Researcher: The target is an ATPase from Microvirga: MLTKAELDAPAHLQYELIGTAGQGQPSDVREFTTLREAVHWAMNNEPPAGMETVIRAASGAVLGPRHLEEIWSSLQGP

The starting antibody Fv is: VH: QVQLVQSGAEVKKPGASVKVSCKAFGYTYTRSLVHWVRQAPGQGLEWVGWIFIDSGITNYAQKFQGRVTMTRDTSISTAYMELSRLRSDDTAVYYCARKKVASVPKLIWGQGTMVTVSS VL: DIQMTQSPSSVSASVGDRVTIACRASESISNDLNWYQQRPGKAPQLLIYAASNLQSGVPSRFSGSGSGTDFTLTINSLQPEDFATYYCQQNYWRPFTFGGGTKLEIK

Modelled complex:
């Protein structure tokens, strides 16, 4: 489970080909001042066809679509 | 339309436990969070925790850690909150509230369950 | 824990008045602030999420503003059905805490 400090640290987001998890092949990187913002953006922006969203946290964690959905849900209060 | 119906009022002595149920009627989407929120008489709202219905993963407010257990039985569309080692300041109405994950917020509340703890 | 401080604790106003309710967080919560209405004997109902977004079915006389630590709920042209207690609530980090509430009394 993510800590508050991890959520407040910088992160970046890339679209990657499905099945290449964590390979880092696309050149387009979207930077966010916080992982929280990256997760929110990812949940509001569909990836291109054949691609999936991958977020890289400051901790070095690589977050794929299922991780992102779980993180976003855990941030949901009432 | 989903409706949440909670179990009936409970009167308990200090030191006992209570288990409140929250049954969903209508279509239920398992990727939902069920929050538990309580309200002492004449007072404000206090978040107790949530359970993610799909996985059963829970998150509790620290003040309830070790005394609260949230569970669910997806076969009967029911979430539960059990609070142990009850004391008089646990007297409150306990609400369940269901929220579907990854959508515009649509929060559906149960009617509340009064739990009275008296010596 | 993030403390949420509401003011005033109660307000008495007339139909047609404009009412504002303030909510302050003990640390920045970005825009992760909800407003709830609770009528006597009923469960709370979500009015506003993410500081300024009206929930479906909520009349346009309700509005929310603010970010960071300072937030405001405004009710324009108060109606008799607006008699209720209003709570702010932060959705930034667990435990998801509520303000102490503001009881709105209508003459």
């Amino acid at each position: 489970m993510l800590t508050k400090a991890e959520l407040d640290a910088p992160a970046h987001l890339q679209y990657e080909l499905i099945g290449t998890a964590g390979q880092g092949q696309p050149s387009d990187v979207r930077e966010f001042t916080t992982l929280r913002e990256a997760v929110h953006w990812a949940m509001n922006n569909e990836p291109p066809a054949g691609m999936e969203t991958v977020i890289r946290a400051a901790s070095g964690a690589v977050l794929g679509p299922r991780h992102l959905e779980e993180i976003w849900s855990s941030l949901q209060g009432p | 339309q989903v409706q949440l119906v909670q179990s009936g009022a409970e009167v308990k002595k200090p030191g006992a436990s209570v288990k409140v149920s929250c049954k969903a009627f209508g279509y239920t989407y398992t990727r939902s969070l069920v929050h538990w929120v309580r309200q002492a008489p004449g007072q404000g709202l206090e978040w107790v925790g949530w359970i993610f219905i799909d996985s059963g993963i829970t998150n509790y407010a620290q003040k309830f850690q070790g005394r609260v257990t949230m569970t669910r039985d997806t076969s009967i569309s029911t979430a539960y909150m059990e609070l142990s080692r009850l004391r008089s300041d646990d007297t409150a109405v306990y609400y369940c509230a269901r929220k579907k994950v990854a959508s515009v917020p649509k929060l559906i509340w149960g009617q509340g369950t009064m739990v009275t703890v008296s010596s | 824990d993030i403390q949420m401080t509401q003011s005033p604790s109660s307000v008495s106003a007339s139909v047609g008045d404009r009412v504002t309710i303030a909510c302050r967080a003990s640390e920045s919560i970005s825009n992760d602030l909800n407003w709830y209405q609770q009528r006597p004997g009923k469960a709370p109902q979500l009015l506003i999420y993410a500081a300024s977004n009206l929930q479906s079915g909520v009349p346009s006389r309700f509005s929310g503003s603010g970010s960071g630590t300072d937030f405001t709920l405004t009710i324009n042209s108060l109606q008799p059905e607006d008699f209720a207690t209003y709570y702010c609530q932060q959705n930034y980090w667990r435990p998801f805490t509520f303000g102490g509430g503001t009881k709105l009394e209508i003459k």

Where do they meet?

Modeller: Mainly at the target's C-terminal helix and tail, E69 to P78, with its N-terminus and R36 alongside. Every structure and binding outcome here comes from computation, not measurement. H: and L: mark the antibody's heavy and light chains, unprefixed residues are the target's, and numbering is sequential along each chain.

Researcher: What happens with H:V101->Y and L:N91->I?

Modeller: H:V101 rests against W72 and S73, while L:N91 touches G77 and hydrogen-bonds to the P78 backbone. The pair is computed to be strongly unfavorable. No reliable pose emerges, but isoleucine cannot make that side-chain bond, and tyrosine may crowd the helix.

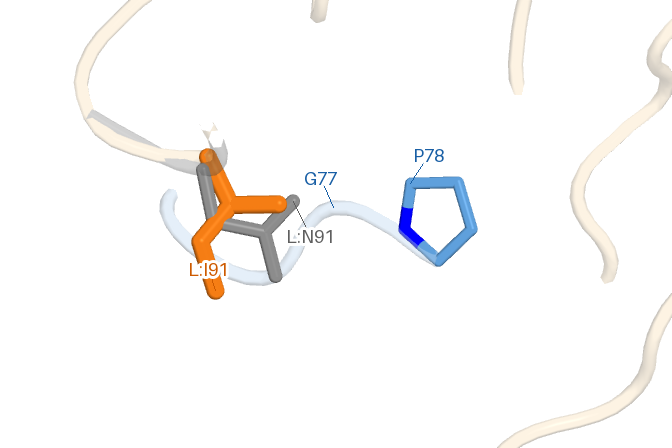
L:N91->I overlaid on the earlier pose near G77 and P78, with the old side chain gray, the new orange and target residues blue. Only one of the repeated predictions is pictured each time, with dashes for its possible hydrogen bonds; only those that persist from model to model count as bonds in the text.

Researcher: And H:L33->H with L:F96->E?

Modeller: H:L33 grazes S73 and Q76; L:F96 lies against Q76, G77 and P78. The modelled interaction gets much weaker, with no dependable placement. Burying a charge where a ring supported the tail is a plausible cause.

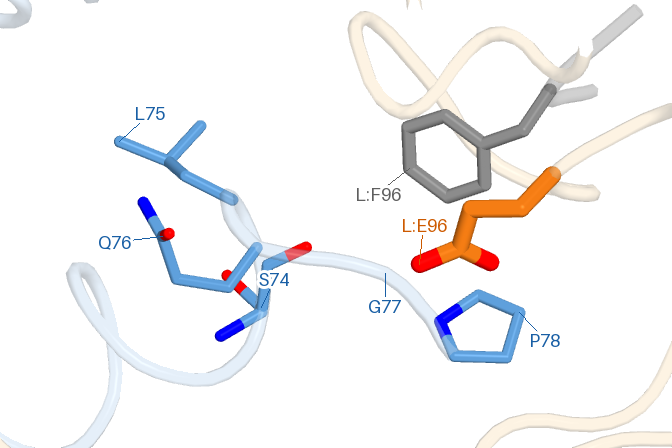
L:F96->E beside target residues S74 to P78.

Researcher: What about H:H35->M, L:N34->I and L:F96->W?

Modeller: All three meet the tail, with H:H35 hydrogen-bonding to the Q76 backbone and L:N34 to that of P78. The calculation disfavors this variant. Its pose is uncertain, though lost polar groups and a larger ring could each disturb the fit.

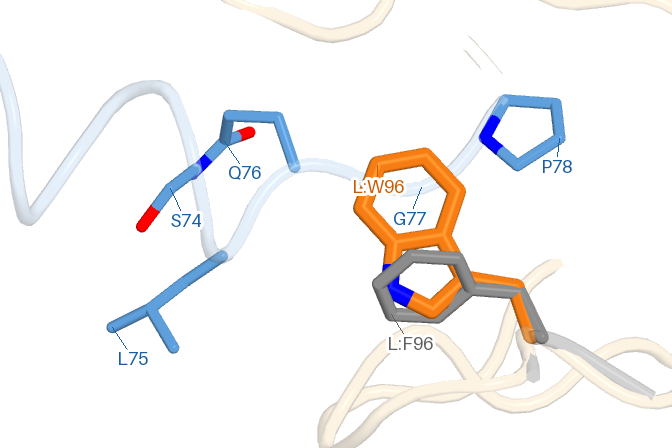
L:F96->W overlaid on the earlier pose beside S74 to P78.

Researcher: How do H:A102->G and L:R94->H fare?

Modeller: The alanine only brushes W72, and the arginine M1 and L2. The modelled interface improves, making this the current lead. H:G102 forms a backbone hydrogen bond to S73, H:F52 gains S74 and H:V101 gains E70, while L:H94 has no lasting contact. Removing the methyl may let the loop approach the helix, though neither mutation is tested alone.

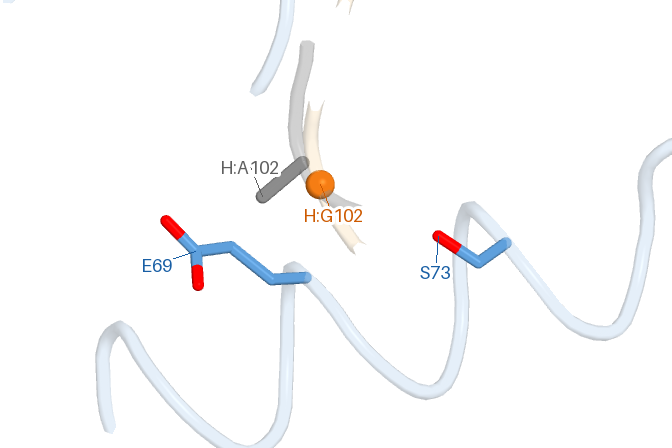
H:A102->G near E69 and S73, with the old binder overlaid on the new pose.

Researcher: From there, what do H:K99->R and L:Y92->L do?

Modeller: H:K99 skims Q76 and G77; L:Y92 touches R36 and bonds to it through its own backbone. The modelled interaction is essentially unchanged, so neither is kept. Arginine settles against Q76, and leucine preserves the R36 contacts, which apparently need no aromatic ring.

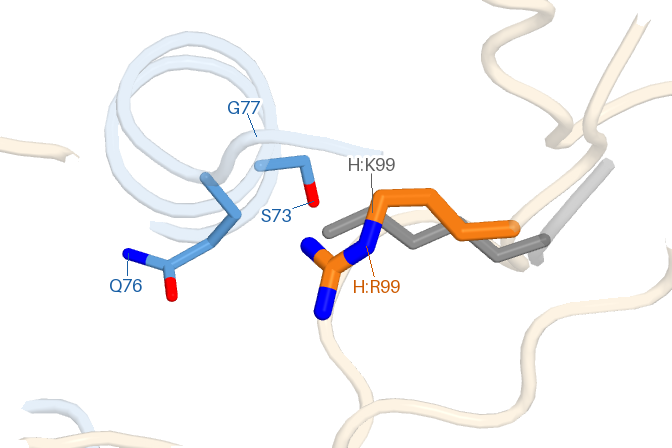
H:K99->R with S73, Q76 and G77.

Researcher: And H:L107->I with L:S52->N?

Modeller: H:L107 contacts P78, whereas L:S52 is off the interface. The calculation is indifferent, and the current lead stays. Isoleucine offers P78 a similar nonpolar surface, and asparagine finds no partner.

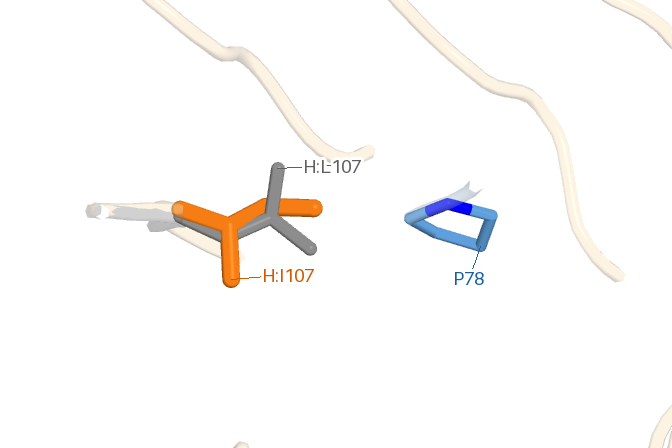
H:L107->I beside P78.

Researcher: What comes of H:F52->E, H:K99->S and L:N31->S?

Modeller: H:F52 lies against E70 and S74, H:K99 skims the tail, and L:N31 has no stable contact. The modelled interface deteriorates. None of the replacements engages the target, and H:R31 loses its salt bridge to E70. Glutamate removes a packing surface and may be repelled by this acidic stretch.

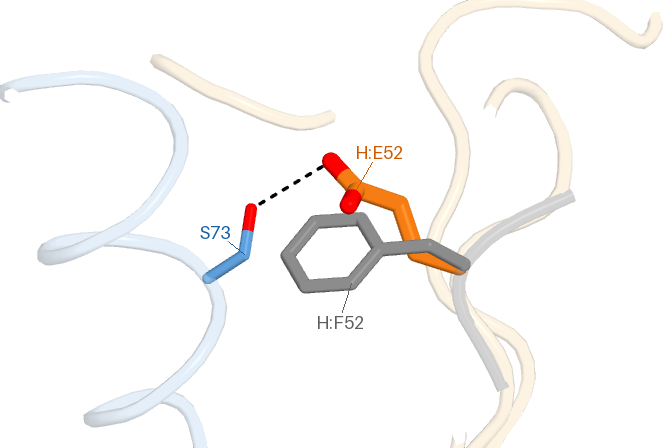
H:F52->E near S73, with the old binder overlaid on the new pose.

Researcher: How about H:P105->I, L:N91->Q and L:F96->N?

Modeller: H:P105 brushes Q76, L:N91 touches Q76 and bonds to the G77 backbone, and L:F96 supports L75 through G77. This variant is heavily disfavored by the calculation. Without a trustworthy pose, I can only suggest that the tail loses aromatic support and glutamine is too long.

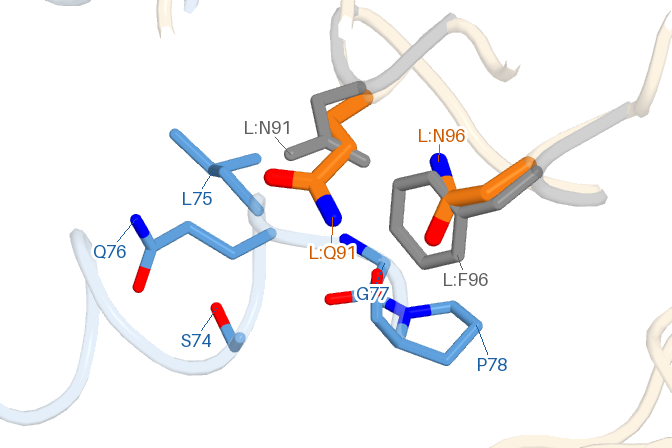
L:F96->N and L:N91->Q overlaid on the earlier pose beside S74 to P78.

Researcher: What follows from H:L33->I, H:K99->R and H:L107->R?

Modeller: The leucines contact S73 and P78 respectively, and the lysine skims Q76 and G77. The combination is computed to be favorable and becomes the current lead. H:I33 keeps S73, H:R99 meets Q76, and H:R107 retains P78 while bonding to the G77 backbone. Arginine's long stem and hydrogen-bonding tip probably suit exposed tail carbonyls, although H:K99->R brought no gain in its earlier pairing.

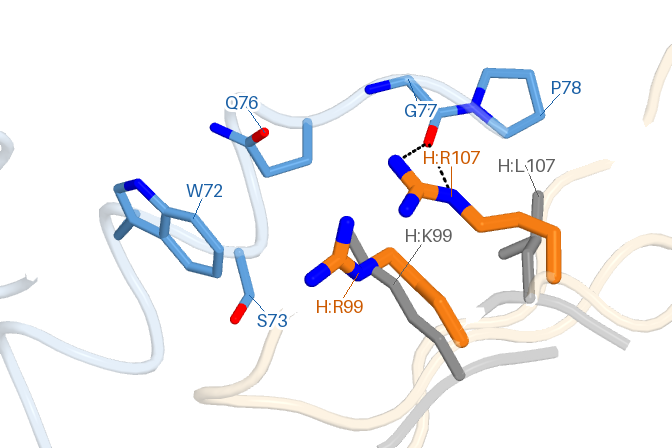
H:K99->R and H:L107->R with W72, S73 and Q76 to P78.

Researcher: And H:H35->T with H:P105->D?

Modeller: H:H35 now touches G77 and P78, while H:P105 has no persistent contact. The modelled interaction gets stronger, so both mutations join the current lead. Threonine keeps P78, aspartate stays clear of the target, H:I57 reaches M1, and H:R99 gains bonds to the S73 and Q76 backbones. The smaller residue at H:35 may let the tail settle against that arginine.

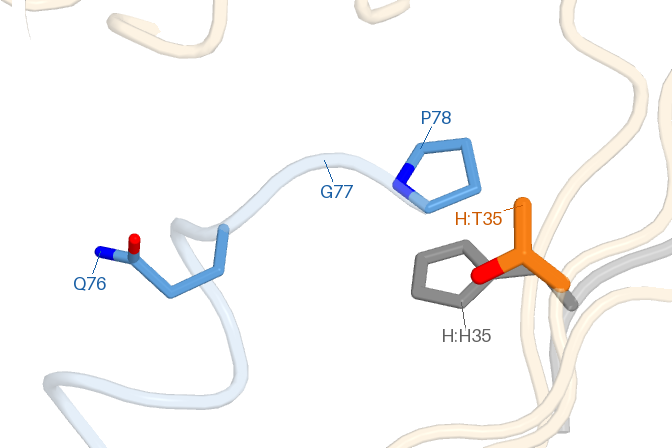
H:H35->T beside Q76, G77 and P78.

Researcher: What do H:R107->T and L:N91->S change?

Modeller: H:R107 bonds to the G77 backbone and touches P78; L:N91 bonds to the L75 backbone and touches Q76. The computed result is about level, and neither is adopted. Serine preserves the L75 bond and threonine the P78 contact. H:R99 switches its bonding to G77, perhaps covering for the missing arginine.

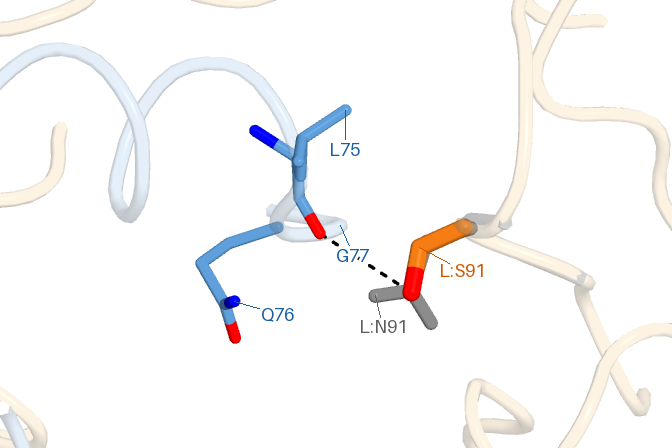
L:N91->S with L75, Q76 and G77.

Researcher: What about H:V101->Y and H:G102->F?

Modeller: The valine sits against E69 and E70, and the glycine backbone bonds to S73. The modelled interface deteriorates sharply. Yet tyrosine keeps the glutamate contacts and takes over the S73 bond, while phenylalanine reaches M43, E69 and W72. Those contacts don't explain the drop; loop strain or the lost bond from H:W50 to the S74 backbone might.

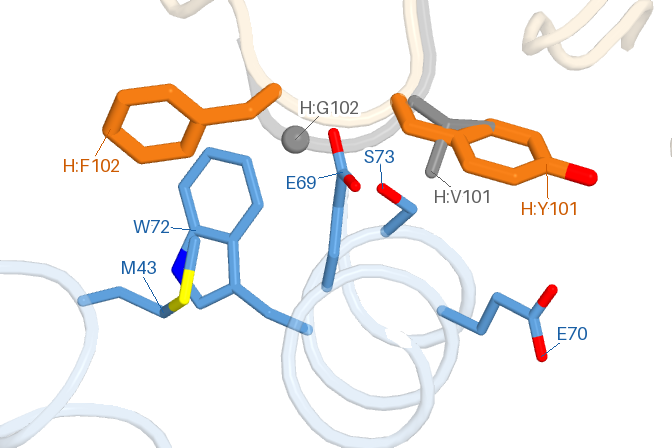
H:V101->Y and H:G102->F among M43, E69, E70, W72 and S73.

Researcher: How does a variant with H:R99->G, L:W93->V and L:F96->T compare?

Modeller: H:R99 holds the S73 and Q76 backbones, L:W93 covers T3, K4 and L7, and L:F96 touches L75. It is computed to be far less favorable. Glycine and threonine lose contact, and valine reaches only K4. New hydrogen bonds elsewhere apparently cannot replace so much side-chain surface.

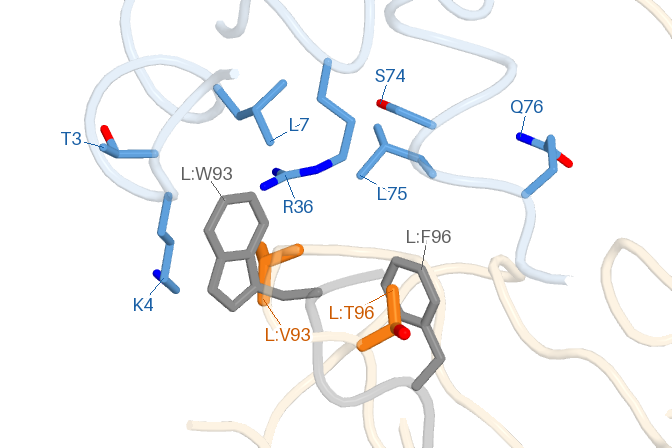
L:W93->V and L:F96->T with T3, K4, L7, R36 and S74 to Q76.

Researcher: And H:G102->P with H:V104->A?

Modeller: H:G102 has its backbone bond to S73, and H:V104 leans on W72. The modelled interaction becomes much weaker. Proline touches E69 but loses the bond, and alanine falls short of W72. Proline's rigidity and missing amide hydrogen probably suit this close approach poorly.

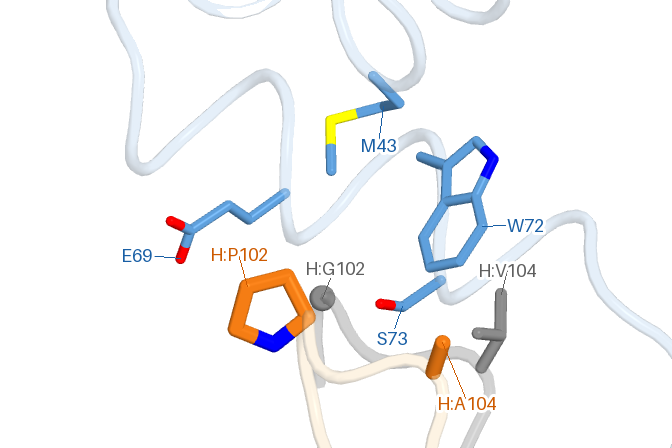
H:G102->P and H:V104->A near M43, E69, W72 and S73.

Researcher: What happens with H:K100->Y and H:D105->T?

Modeller: The lysine grazes S73, and the aspartate has no regular partner. The calculation shows no real preference, so the current lead stands. The replacements remain just as peripheral, which likely explains the tolerance.

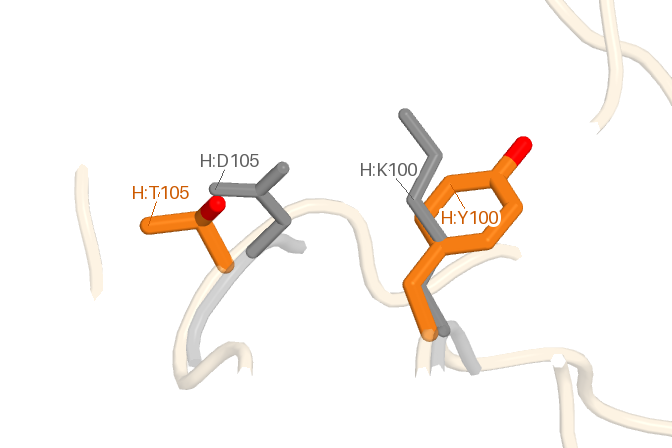
H:K100->Y and H:D105->T, with no target residue near enough to draw.

Researcher: And H:T35->Y with L:Q89->Y?

Modeller: H:T35 contacts P78, and L:Q89 lightly meets G77 and P78. The pair is disfavored by the calculation. Both rings press against the tail, and H:Y35 bonds to the S73 backbone, but H:R99 loses its bonds to S73 and Q76. The added bulk seems to displace better interactions.

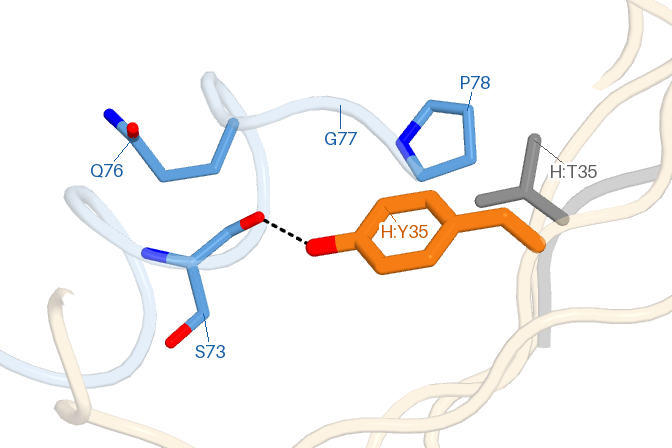
H:T35->Y beside S73, Q76, G77 and P78.

Researcher: Which design comes out best overall?

Modeller: The one carrying H:L33->I, H:H35->T, H:K99->R, H:A102->G, H:P105->D, H:L107->R and L:R94->H. It is strongly favored over the start, with a confidently predicted interface: VH: QVQLVQSGAEVKKPGASVKVSCKAFGYTYTRSIVTWVRQAPGQGLEWVGWIFIDSGITNYAQKFQGRVTMTRDTSISTAYMELSRLRSDDTAVYYCARRKVGSVDKRIWGQGTMVTVSS VL: DIQMTQSPSSVSASVGDRVTIACRASESISNDLNWYQQRPGKAPQLLIYAASNLQSGVPSRFSGSGSGTDFTLTINSLQPEDFATYYCQQNYWHPFTFGGGTKLEIK

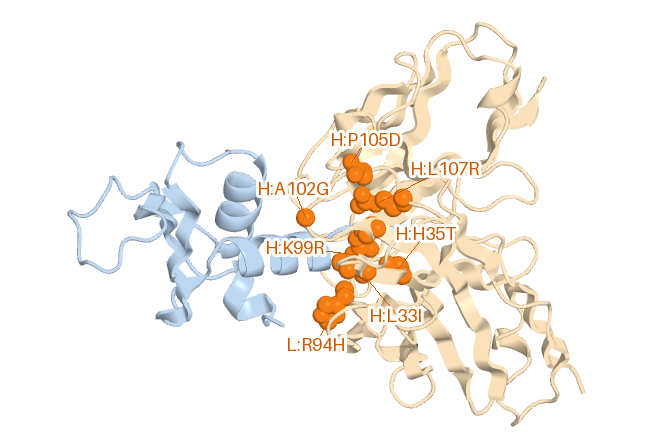
The final complex, with the target pale blue, the binder pale orange and side chains that differ from the start as orange spheres.

Researcher: So what does this target want from a binder?

Modeller: Because mutations come in groups, individual preferences are inferences. The predictions favor cradling the tail with hydrogen-bond donors and nonpolar surface: a long basic residue at H:99, compact threonine at H:35, small polar asparagine or serine at L:91, and phenylalanine at L:96. H:107 meets P78 with either arginine or threonine.

Along the helix, they favor glycine at H:102, valines at H:101 and H:104, aromatic H:W50 and H:F52, and H:R31 pairing with E69 and E70. L:W93 supplies a broad ring against the N-terminal segment, where L:E27 pairs with K4.

They disfavor acids at H:52 or L:96, bulk or proline at H:102, large rings crowding the tail, and stripping back H:99 or L:93. Extra contacts are no guarantee of a better modelled interface, especially when they cost existing bonds to the target's backbone.